# Designing a minibinder against glutamate racemase

The target, glutamate racemase from Atribacterota (possibly one domain of it): MDSNSNPIGVIDSGVGGLSMVVALDRLLSLEEIVYVADPFYFPYGEKDKKELIHIVSSLISYLNEVLKAKLIITACGTISSNCLDELSALFQLPIIGIIDPASKEAVKKTKTGKVIVLATSATVKSGTFRKHIQRIDSSITVKEEAWPEFVEAVEKGLHQTDEWEKWIRTQFIRFQKENFDTIIMGCTHFALISTFFQDISESSFIIINPALATAQEVKEYLKKSNLLNQSKVGKKRIIVRGNSANLQKTIQNFSNLKKINIEAFPEKYSEKFSINTQGLFIPASTPT

The starting binder, 64 residues long: MSNEEQLAPIFKEIIELLSEIFDPSDSDDDDDDEMLALENRFFYAMTQYDSVNYAYVREQRRKQ

Co-folded model of the target and the binder:
């Protein structure tokens, strides 16, 4: 019973991963969620893999050993694409990325075997979703599209107009003519408008939000493992490894809200573990 | 306002919007349009934070 109340840990380099916390609150409202933001080492996308594993291992170590998290979600696309196998080998708790749950849901739900991924130009160029989907089922046709003008409109909050709705309907007609039936909202800009897309599609498309897909997979894991929290409603904790004195001071002086606690990441835990040349985690301080 | 000076106010706004998303003030009378507007503001604030933070990191690198 007490281990069922242990938190779900969520990691991201910035604040964009808070969309994962929203998804978890909707599907798993009783769970305690601990979100760790890492502005200190932001951005993760510019780090090499060895450095990134070192940086992220300190966050996972704190969540695992001190806060006793029952699982970790990496909301960071860079970690989810590049580091999951190595991190999973270093730690005994489940570590779940955001790309595989969305890919699994698309493969499961498509009836035509034809899947659209909507994303930024950088994500489309990477081919990451295509690779993950086709690893699960190589017969699936994946078409990745960037809509840079629409992404700009979403960033400015200007996307919900009759003109944009008509334009989106035109794209849906094009997708239907090619027998696509599933759309993955492959970045934050598209994921937040999943309900808007669902409404426009009028059930013509299966719309997949990666945060919701990940939260659903976590829910099913917790149910099957008998780890759902059934006792007290858990708080949402936001832990920040700040990158400036001003931000650190703001975090330390922040008044806690009714359901949200804000904390500074304790830097002393960054030195507790190191990684050897095989990627194996070892104690950082060993008396000699 | 410098990039460093912008980070804390935007962070505070993000947290306040998140708190509203978790605890809507009138859940019995809430409609989908009001929640969608709140989520759009939350998304916009997160995008602004990351943009400002990226600019701040680039400034710190130039000072090295």
């Amino acid at each position: 019973m007490d281990s069922n109340s242990n938190p779900i840990g969520v990691i991201d380099s910035g604040v964009g991963g808070l969309s994962m916390v929203v998804a978890l609150d909707r599907l798993l409202s009783l769970e305690e969620i601990v979100y760790v933001a890492d502005p200190f080492y932001f951005p993760y996308g510019e780090k090499d893999k060895k450095e990134l594993i070192h940086i992220v291992s300190s966050l996972i170590s704190y969540l695992n050993e001190v806060l006793k998290a029952k699982l970790i979600i990496t909301a960071c696309g860079t970690i989810s694409s590049n580091c999951l196998d190595e991190l999973s080998a270093l730690f005994q708790l489940p570590i779940i990325g955001i790309i595989d749950p969305a890919s699994k849901e698309a493969v499961k739900k498509t009836k035509t075997g034809k899947v659209i991924v909507l994303a930024t130009s950088a994500t489309v160029k990477s081919g990451t979703f295509r690779k993950h989907i086709q690893r699960i089922d190589s017969s699936i046709t994946v078409k990745e599209e960037a809509w840079p003008e629409f992404v700009e409109a979403v960033e400015k909050g200007l996307h919900q107009t009759d003109e944009w709705e008509k334009w989106i309907r035109t794209q849906f007609i094009r997708f239907q003519k090619e027998n696509f039936d599933t759309i993955i909202m492959g970045c934050t800009h598209f994921a937040l408008i999943s309900t808007f897309f669902q409404d426009i599609s009028e059930s013509s498309f299966i719309i997949i939000n990666p945060a919701l897909a990940t939260a659903q997979e976590v829910k099913e894991y917790l149910k099957k493992s008998n780890l759902l929290n059934q006792s007290k409603v858990g708080k949402k904790r936001i832990i920040v490894r700040g990158n400036s004195a001003n931000l650190q001071k703001t975090i330390q002086n922040f008044s806690n809200l009714k359901k949200i606690n804000i904390e500074a990441f304790p830097e002393k835990y960054s030195e507790k573990f190191s990684i050897n040349t095989q990627g194996l985690f070892i104690p950082a301080s060993t008396p000699t | 306002m410098s990039n460093e000076e912008q980070l804390a106010p935007i962070f505070k706004e993000i947290i306040e919007l998140l708190s509203e998303i978790f605890d809507p003030s009138d859940s019995d009378d809430d409609d989908d349009d009001e929640m969608l507007a709140l989520e759009n503001r939350f998304f916009y604030a997160m995008t602004q934070y990351d943009s400002v933070n990226y600019a701040y990191v680039r400034e710190q690198r130039r000072k090295q």

The binder presents two helices. Helix 1 lies along a largely hydrophobic target surface that includes Val240, Phe254, Ile260 and Ile262. Helix 2 crosses the target's Val15, Gly16, Leu18 and Leu192 and reaches its loop at Phe42 and Pro43.

All structures and binding effects here are computed, not measured. Every mutation is in the binder, and each trial is compared with the reference, the best design so far.

## Trial 1: Lys12Glu, Glu16Asp, Leu36Met, Glu39Tyr

The Lys12Glu, Glu16Asp, Leu36Met and Glu39Tyr changes seem to do little to predicted binding, so the reference stays. On helix 1, Glu12 keeps the lysine's contact with target Phe254 and adds hydrogen bonds to target Thr250 and Asn253, while Asp16 settles against Phe254. On helix 2, Met36 only grazes the target, and Tyr39 gives up a salt bridge to target Arg26. Gains and losses may cancel.

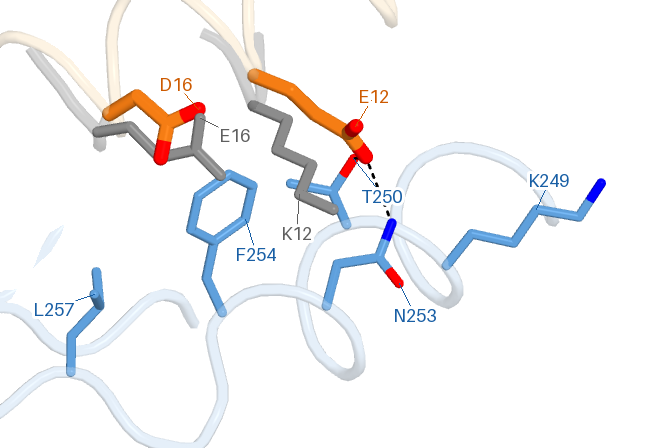
Lys12Glu and Glu16Asp near target Thr250, Asn253 and Phe254, with old side chains gray, new ones orange and target residues blue. Throughout, dashed lines are the polar contacts of just the one model drawn; a bond that most other predictions lack is treated as absent in the text.

## Trial 2: Tyr44Ala, Met46Leu

The Tyr44Ala, Met46Leu variant is predicted to associate more readily and becomes the reference. Both sit on helix 2. Ala44 abandons the tyrosine's packing on target Glu155 and Lys156. Leu46 keeps the methionine's contacts with target Val15 and Gly16 and also reaches target Leu18 and Leu192. A branched, less flexible side chain plausibly fills this hydrophobic patch better, although neither mutation is tested alone.

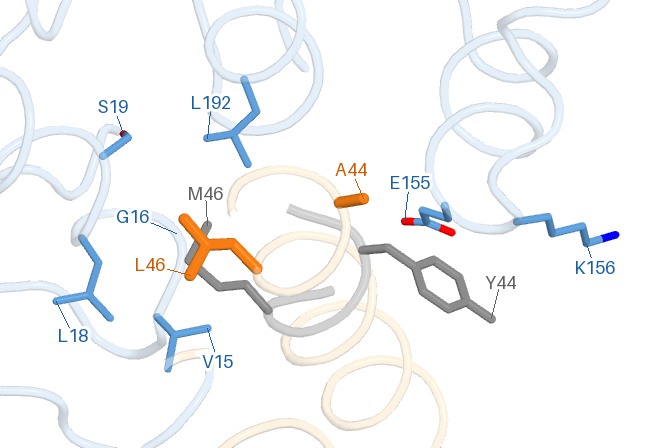
Met46Leu and Tyr44Ala with target Val15, Gly16, Leu18, Glu155, Lys156 and Leu192.

## Trial 3: Glu4Lys, Lys12Leu, Phe22Met, Asp50Ala

Together, Glu4Lys, Lys12Leu, Phe22Met and Asp50Ala are expected to weaken binding. Lys4 loses the glutamate's hydrogen bonds to target Ser244 and Asn246, and Ala50 loses the aspartate's to the backbone of target Val15 and Gly16. Leu12 still touches target Phe254, and Met22 retains the phenylalanine's partners. The missing hydrogen bonds are therefore the likelier cause.

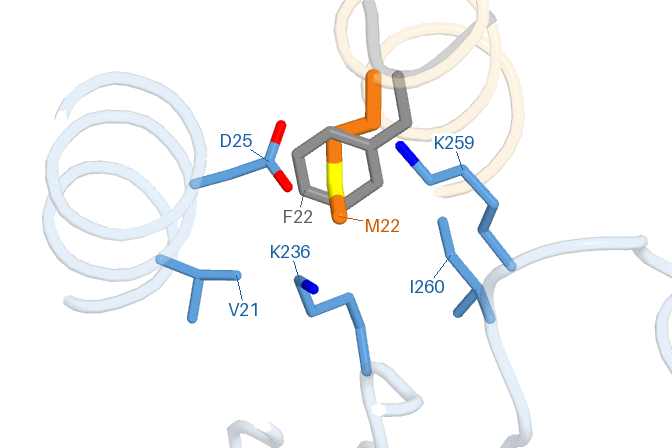
Phe22Met beside target Asp25, Lys236, Lys259 and Ile260.

## Trial 4: Glu4Asp, Leu46Phe, Tyr49Arg, Tyr54Asn

With Glu4Asp, Leu46Phe, Tyr49Arg and Tyr54Asn, binding is expected to fall far below the reference. The variant has no reliable placement, so only the old contacts offer clues. Phe46 may crowd the patch that leucine fills, Arg49 puts charge where tyrosine covered target Val15, and Asn54 removes a ring from target Phe42 and Pro43. Asp4 shortens a hydrogen-bonding side chain but keeps its charge.

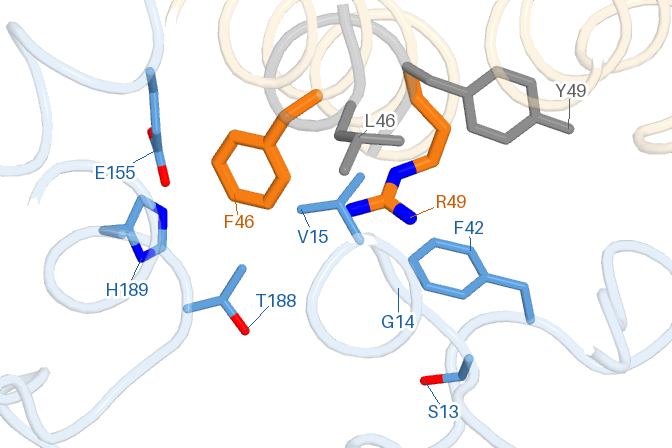
Leu46Phe and Tyr49Arg near target Gly14, Val15, Phe42 and His189.

## Trial 5: Ile14Phe, Ser51Asp

The Ile14Phe and Ser51Asp changes seem to hurt predicted binding badly, and the bound arrangement is again uncertain. In the reference, binder Ile14 rests on target Val15 and binder Ser51 on target Glu155. Phenylalanine may be too bulky for the first spot, and aspartate may be repelled at the second.

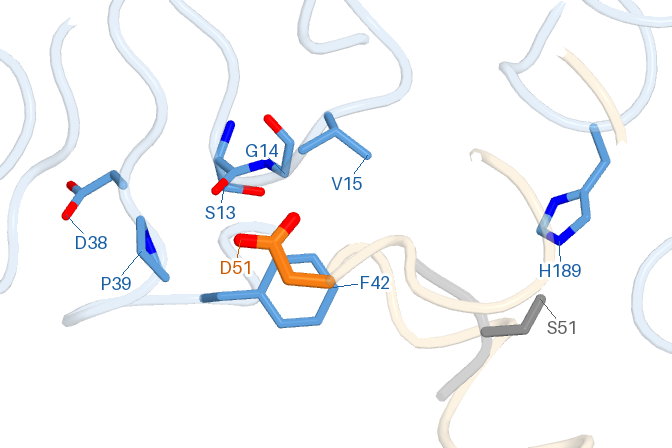
Ser51Asp, with the variant laid onto the reference pose, shown with target Gly14, Val15, Asp38 and His189.

## Trial 6: Asp50Tyr, Arg61Tyr

The Asp50Tyr, Arg61Tyr variant is predicted to associate far less readily. Tyr50 lies against target Phe42, Thr188 and His189 but forfeits the hydrogen bonds to the target backbone at Val15 and Gly16. Tyr61 still touches target Glu46, without the arginine's salt bridge. Aromatic packing appears a poor substitute for these polar interactions.

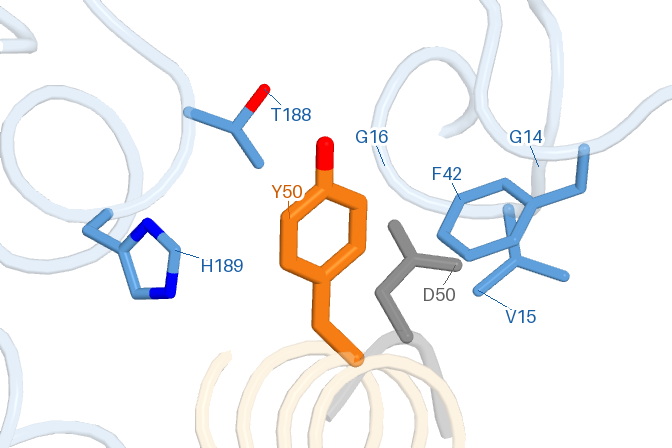
Asp50Tyr among target Val15, Gly16, Phe42, Thr188 and His189.

## Trial 7: Phe22Lys, Phe43Leu

Phe22Lys with Phe43Leu is expected to weaken binding greatly. Binder Phe22 had packed on target Asp25, Lys236 and Ile260, whereas Lys22 holds no lasting contact, perhaps repelled by target Lys236 and Lys259. Leu43 keeps target Leu192 but trades target Ser19 for Val154 and His189. The whole binder shifts, suggesting that one or both rings help seat it.

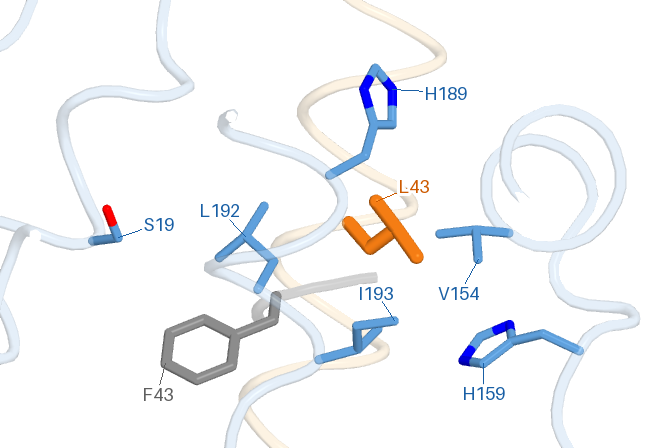
Phe43Leu with target Ser19, Val154, His189 and Leu192.

## Trial 8: Glu4Asp, Pro24Leu, Ser51Lys, Val57Asn

With Glu4Asp, Pro24Leu, Ser51Lys and Val57Asn, binding is expected to increase, and this variant becomes the reference. Asp4 keeps the hydrogen bonds to target Ser244 and Asn246 and adds one to the Asn246 backbone. Asn57 replaces packing on target Pro43 with hydrogen bonds to the backbone of target Pro39 and Phe42. Lys51 brings a complementary charge to target Glu155, while position 24 stays off the interface.

The new backbone bonds are a plausible explanation, though no mutation is isolated. Glu4Asp also appeared in trial 4, which suggests its companions caused that loss.

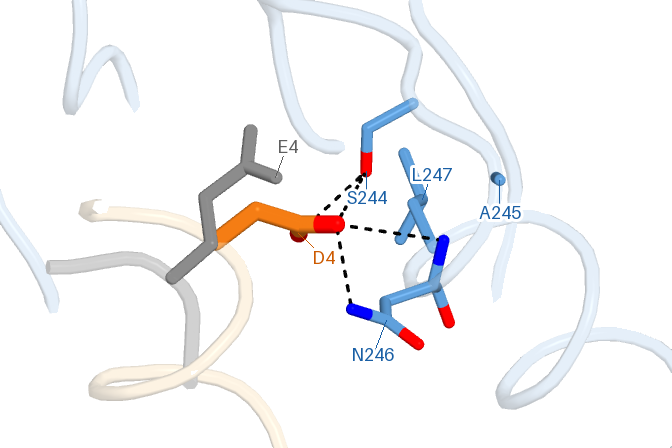
Glu4Asp beside target Ser244, Ala245, Asn246 and Leu247.

## Trial 9: Phe11Leu, Phe22Tyr, Leu36Phe, Asp50Glu

The Phe11Leu, Phe22Tyr, Leu36Phe and Asp50Glu changes seem to hurt predicted binding severely. Leu11 leaves the phenylalanine's seat on target Val240, Thr250 and Ile262 for target Phe254. Tyr22 loses target Lys259, and Phe36 loses target Thr195. Glu50 keeps the backbone hydrogen bonds but lies near the like charge of target Asp12. Even conservative substitutions may add up to a poor fit.

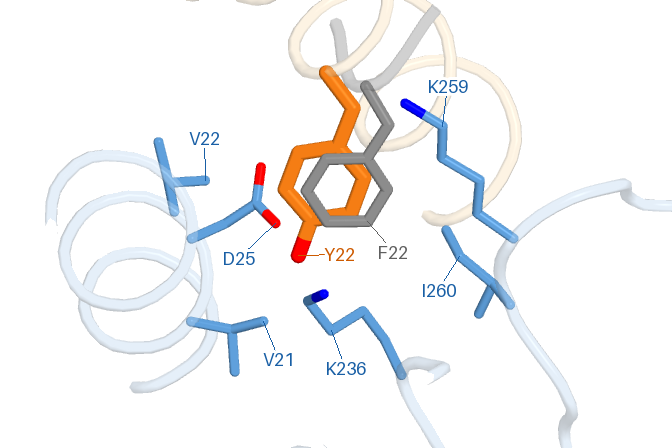
Phe22Tyr near target Val21, Asp25, Lys236, Lys259 and Ile260.

## Trial 10: Glu20Ala, Ser25Arg

The Glu20Ala, Ser25Arg variant is predicted to associate about as readily as the reference, which stays. Position 20 has no stable target contact either way. Where serine only brushed target Asp25, Arg25 forms a salt bridge, and it also hydrogen-bonds to the backbone of target Val22. Meanwhile binder Glu39 loses its bridge to target Arg26, so one ion pair may simply replace another.

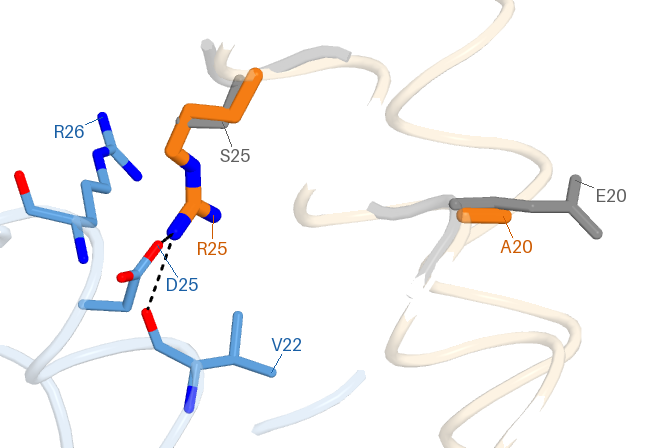
Ser25Arg and Glu20Ala with target Val22, Asp25 and Arg26.

## Trial 11: Lys12Tyr, Ile15Lys, Phe22Ala, Leu46Gln

Together, Lys12Tyr, Ile15Lys, Phe22Ala and Leu46Gln are expected to weaken binding drastically, and no dependable pose emerges. Lys15 puts charge where isoleucine met target Phe254 and Ile262, Ala22 removes the ring from target Ile260, and Gln46 brings a polar group to target Val15 and Leu18. Losing hydrophobic packing on both helices probably matters more than Tyr12, since other replacements at that position keep touching target Phe254.

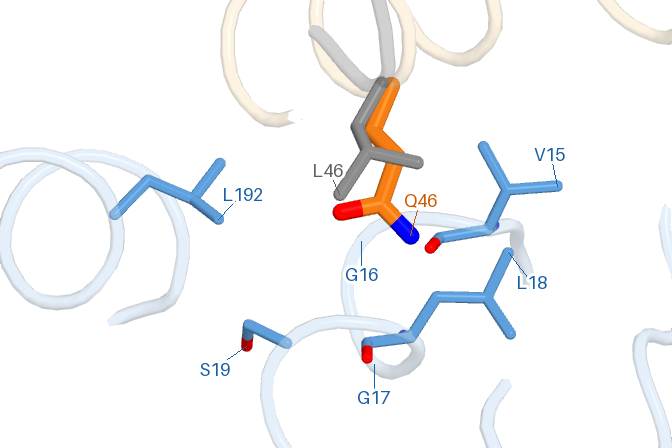
Leu46Gln, with the variant laid onto the reference pose, near target Val15, Gly16, Leu18 and Leu192.

## Trial 12: Ser25Arg, Thr47Ile

With Ser25Arg and Thr47Ile, binding is expected to stay roughly level, and the reference is kept. Arg25 again pairs with target Asp25 while binder Glu39 loses target Arg26. Ile47 packs against target Glu155 and Leu192, which threonine only skimmed, but binder Asn53 and Tyr54 lose some packing. The larger hydrophobic side chain seems tolerated without evident benefit.

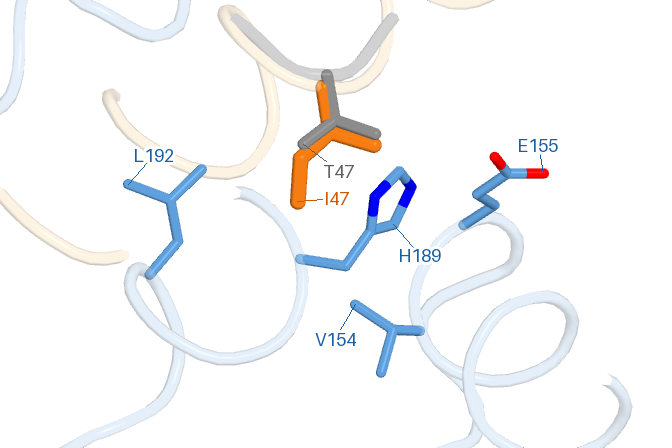
Thr47Ile beside target Val154, Glu155, His189 and Leu192.

## Trial 13: Glu39Arg, Phe42Leu

The Glu39Arg and Phe42Leu changes seem to hurt predicted binding. Arg39 turns the salt bridge with target Arg26 into a meeting of like charges. Binder Phe42 had covered target Leu18 and Val22, but the smaller leucine scarcely reaches Val22. Earlier trials lose that bridge at no net cost, so repulsion or lost packing is the likelier explanation.

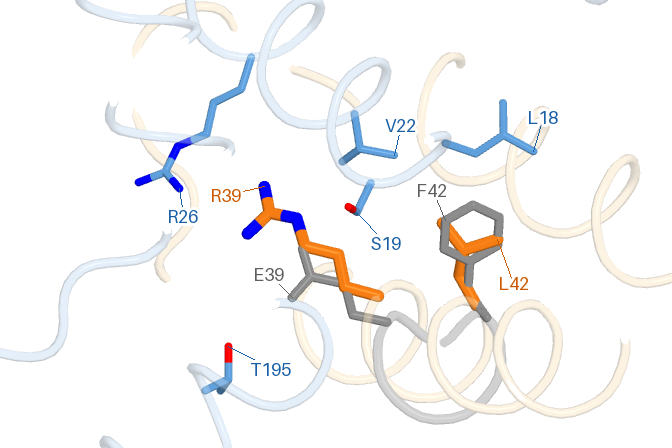
Glu39Arg and Phe42Leu facing target Leu18, Val22 and Arg26.

## Trial 14: Glu5Lys, Phe22Trp

The Glu5Lys, Phe22Trp variant is predicted to associate less readily. Position 5 only grazes target Asn246 with either residue. Trp22 gains contact with target Val21 and a hydrogen bond to target Asp25, while losing target Lys259. The contacts do not clearly explain the decline, though the larger ring may fit less comfortably.

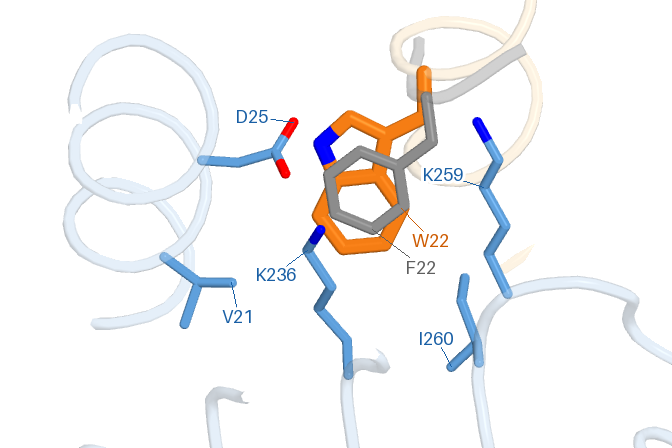
Phe22Trp among target Val21, Asp25, Lys236, Lys259 and Ile260.

## Trial 15: Glu5Gln, Phe22Tyr, Lys51Leu, Asn53Tyr

Together, Glu5Gln, Phe22Tyr, Lys51Leu and Asn53Tyr are expected to weaken binding sharply. Gln5 remains peripheral, and Tyr22 again loses target Lys259. Leu51 packs on target Glu155 and Lys156 but offers no complementary charge. Tyr53 exchanges a hydrogen bond to the backbone of target Pro39 for packing on target Phe42. As in trial 6, trading a backbone bond for a ring may be costly.

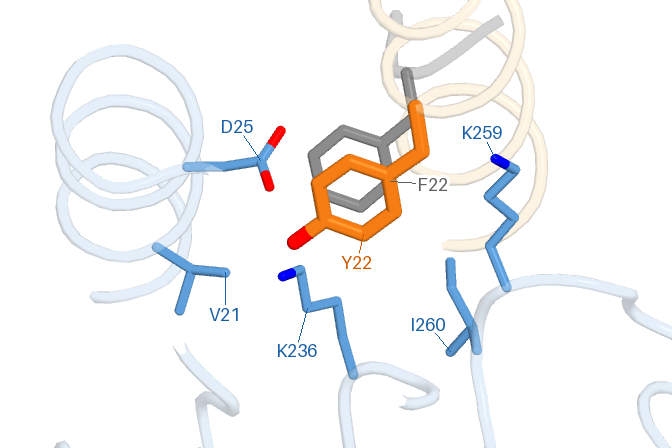
Phe22Tyr with target Val21, Asp25, Lys236, Lys259 and Ile260.

## Trial 16: Phe11Met, Asp26Ser, Glu39Gln, Lys51Met

With Phe11Met, Asp26Ser, Glu39Gln and Lys51Met, binding is expected to decrease. Met11 touches target Ile251 in place of Val240, Thr250 and Ile262. Ser26 and Gln39 drop the salt bridges to target Lys259 and Arg26, respectively, while Met51 stays on target Glu155. Both the lost ring and the lost charges could contribute.

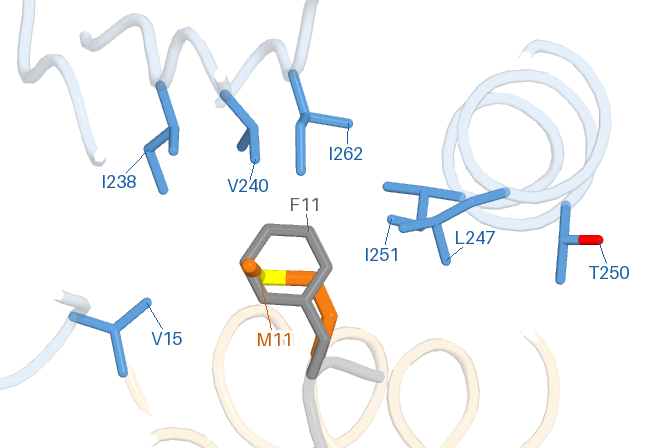
Phe11Met near target Val240, Thr250, Ile251 and Ile262.

## The final design

The best design overall is the trial 8 variant: MSNDEQLAPIFKEIIELLSEIFDLSDSDDDDDDEMLALENRFFAALTQYDKVNYAYNREQRRKQ

It carries Tyr44Ala and Met46Leu from trial 2, plus Glu4Asp, Pro24Leu, Ser51Lys and Val57Asn. It is predicted to bind better than the starting design, with a confidently modelled interface.

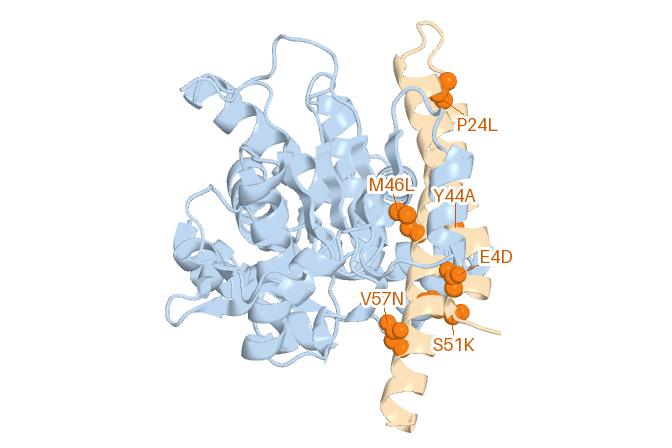
The final complex, with the target pale blue, the binder pale orange and side chains that differ from the start as orange spheres.

## What this target wants from a binder

The predictions favor well-fitted hydrophobic side chains on both helices. On helix 1, these are Phe11 against target Val240 and Ile262, Ile15 against target Phe254, and Phe22 against target Ile260. On helix 2, Phe42, Phe43 and Leu46 cover target Val15, Leu18, Val22 and Leu192. Every variant replacing binder Phe22 fares worse, although each also carries other mutations.

They also favor short polar side chains that reach the target backbone: Asp4 at target Asn246, Asp50 at target Val15 and Gly16, and Asn53 and Asn57 around target Pro39 and Phe42. At the edges, binder Asp26, Glu39, Lys51 and Arg61 face complementary charges, though extra salt bridges bring no clear gain.

The predictions argue against resizing the hydrophobic anchors or making them polar, replacing backbone-bonding residues with aromatic rings, and placing like charges beside target Arg26 or Glu155.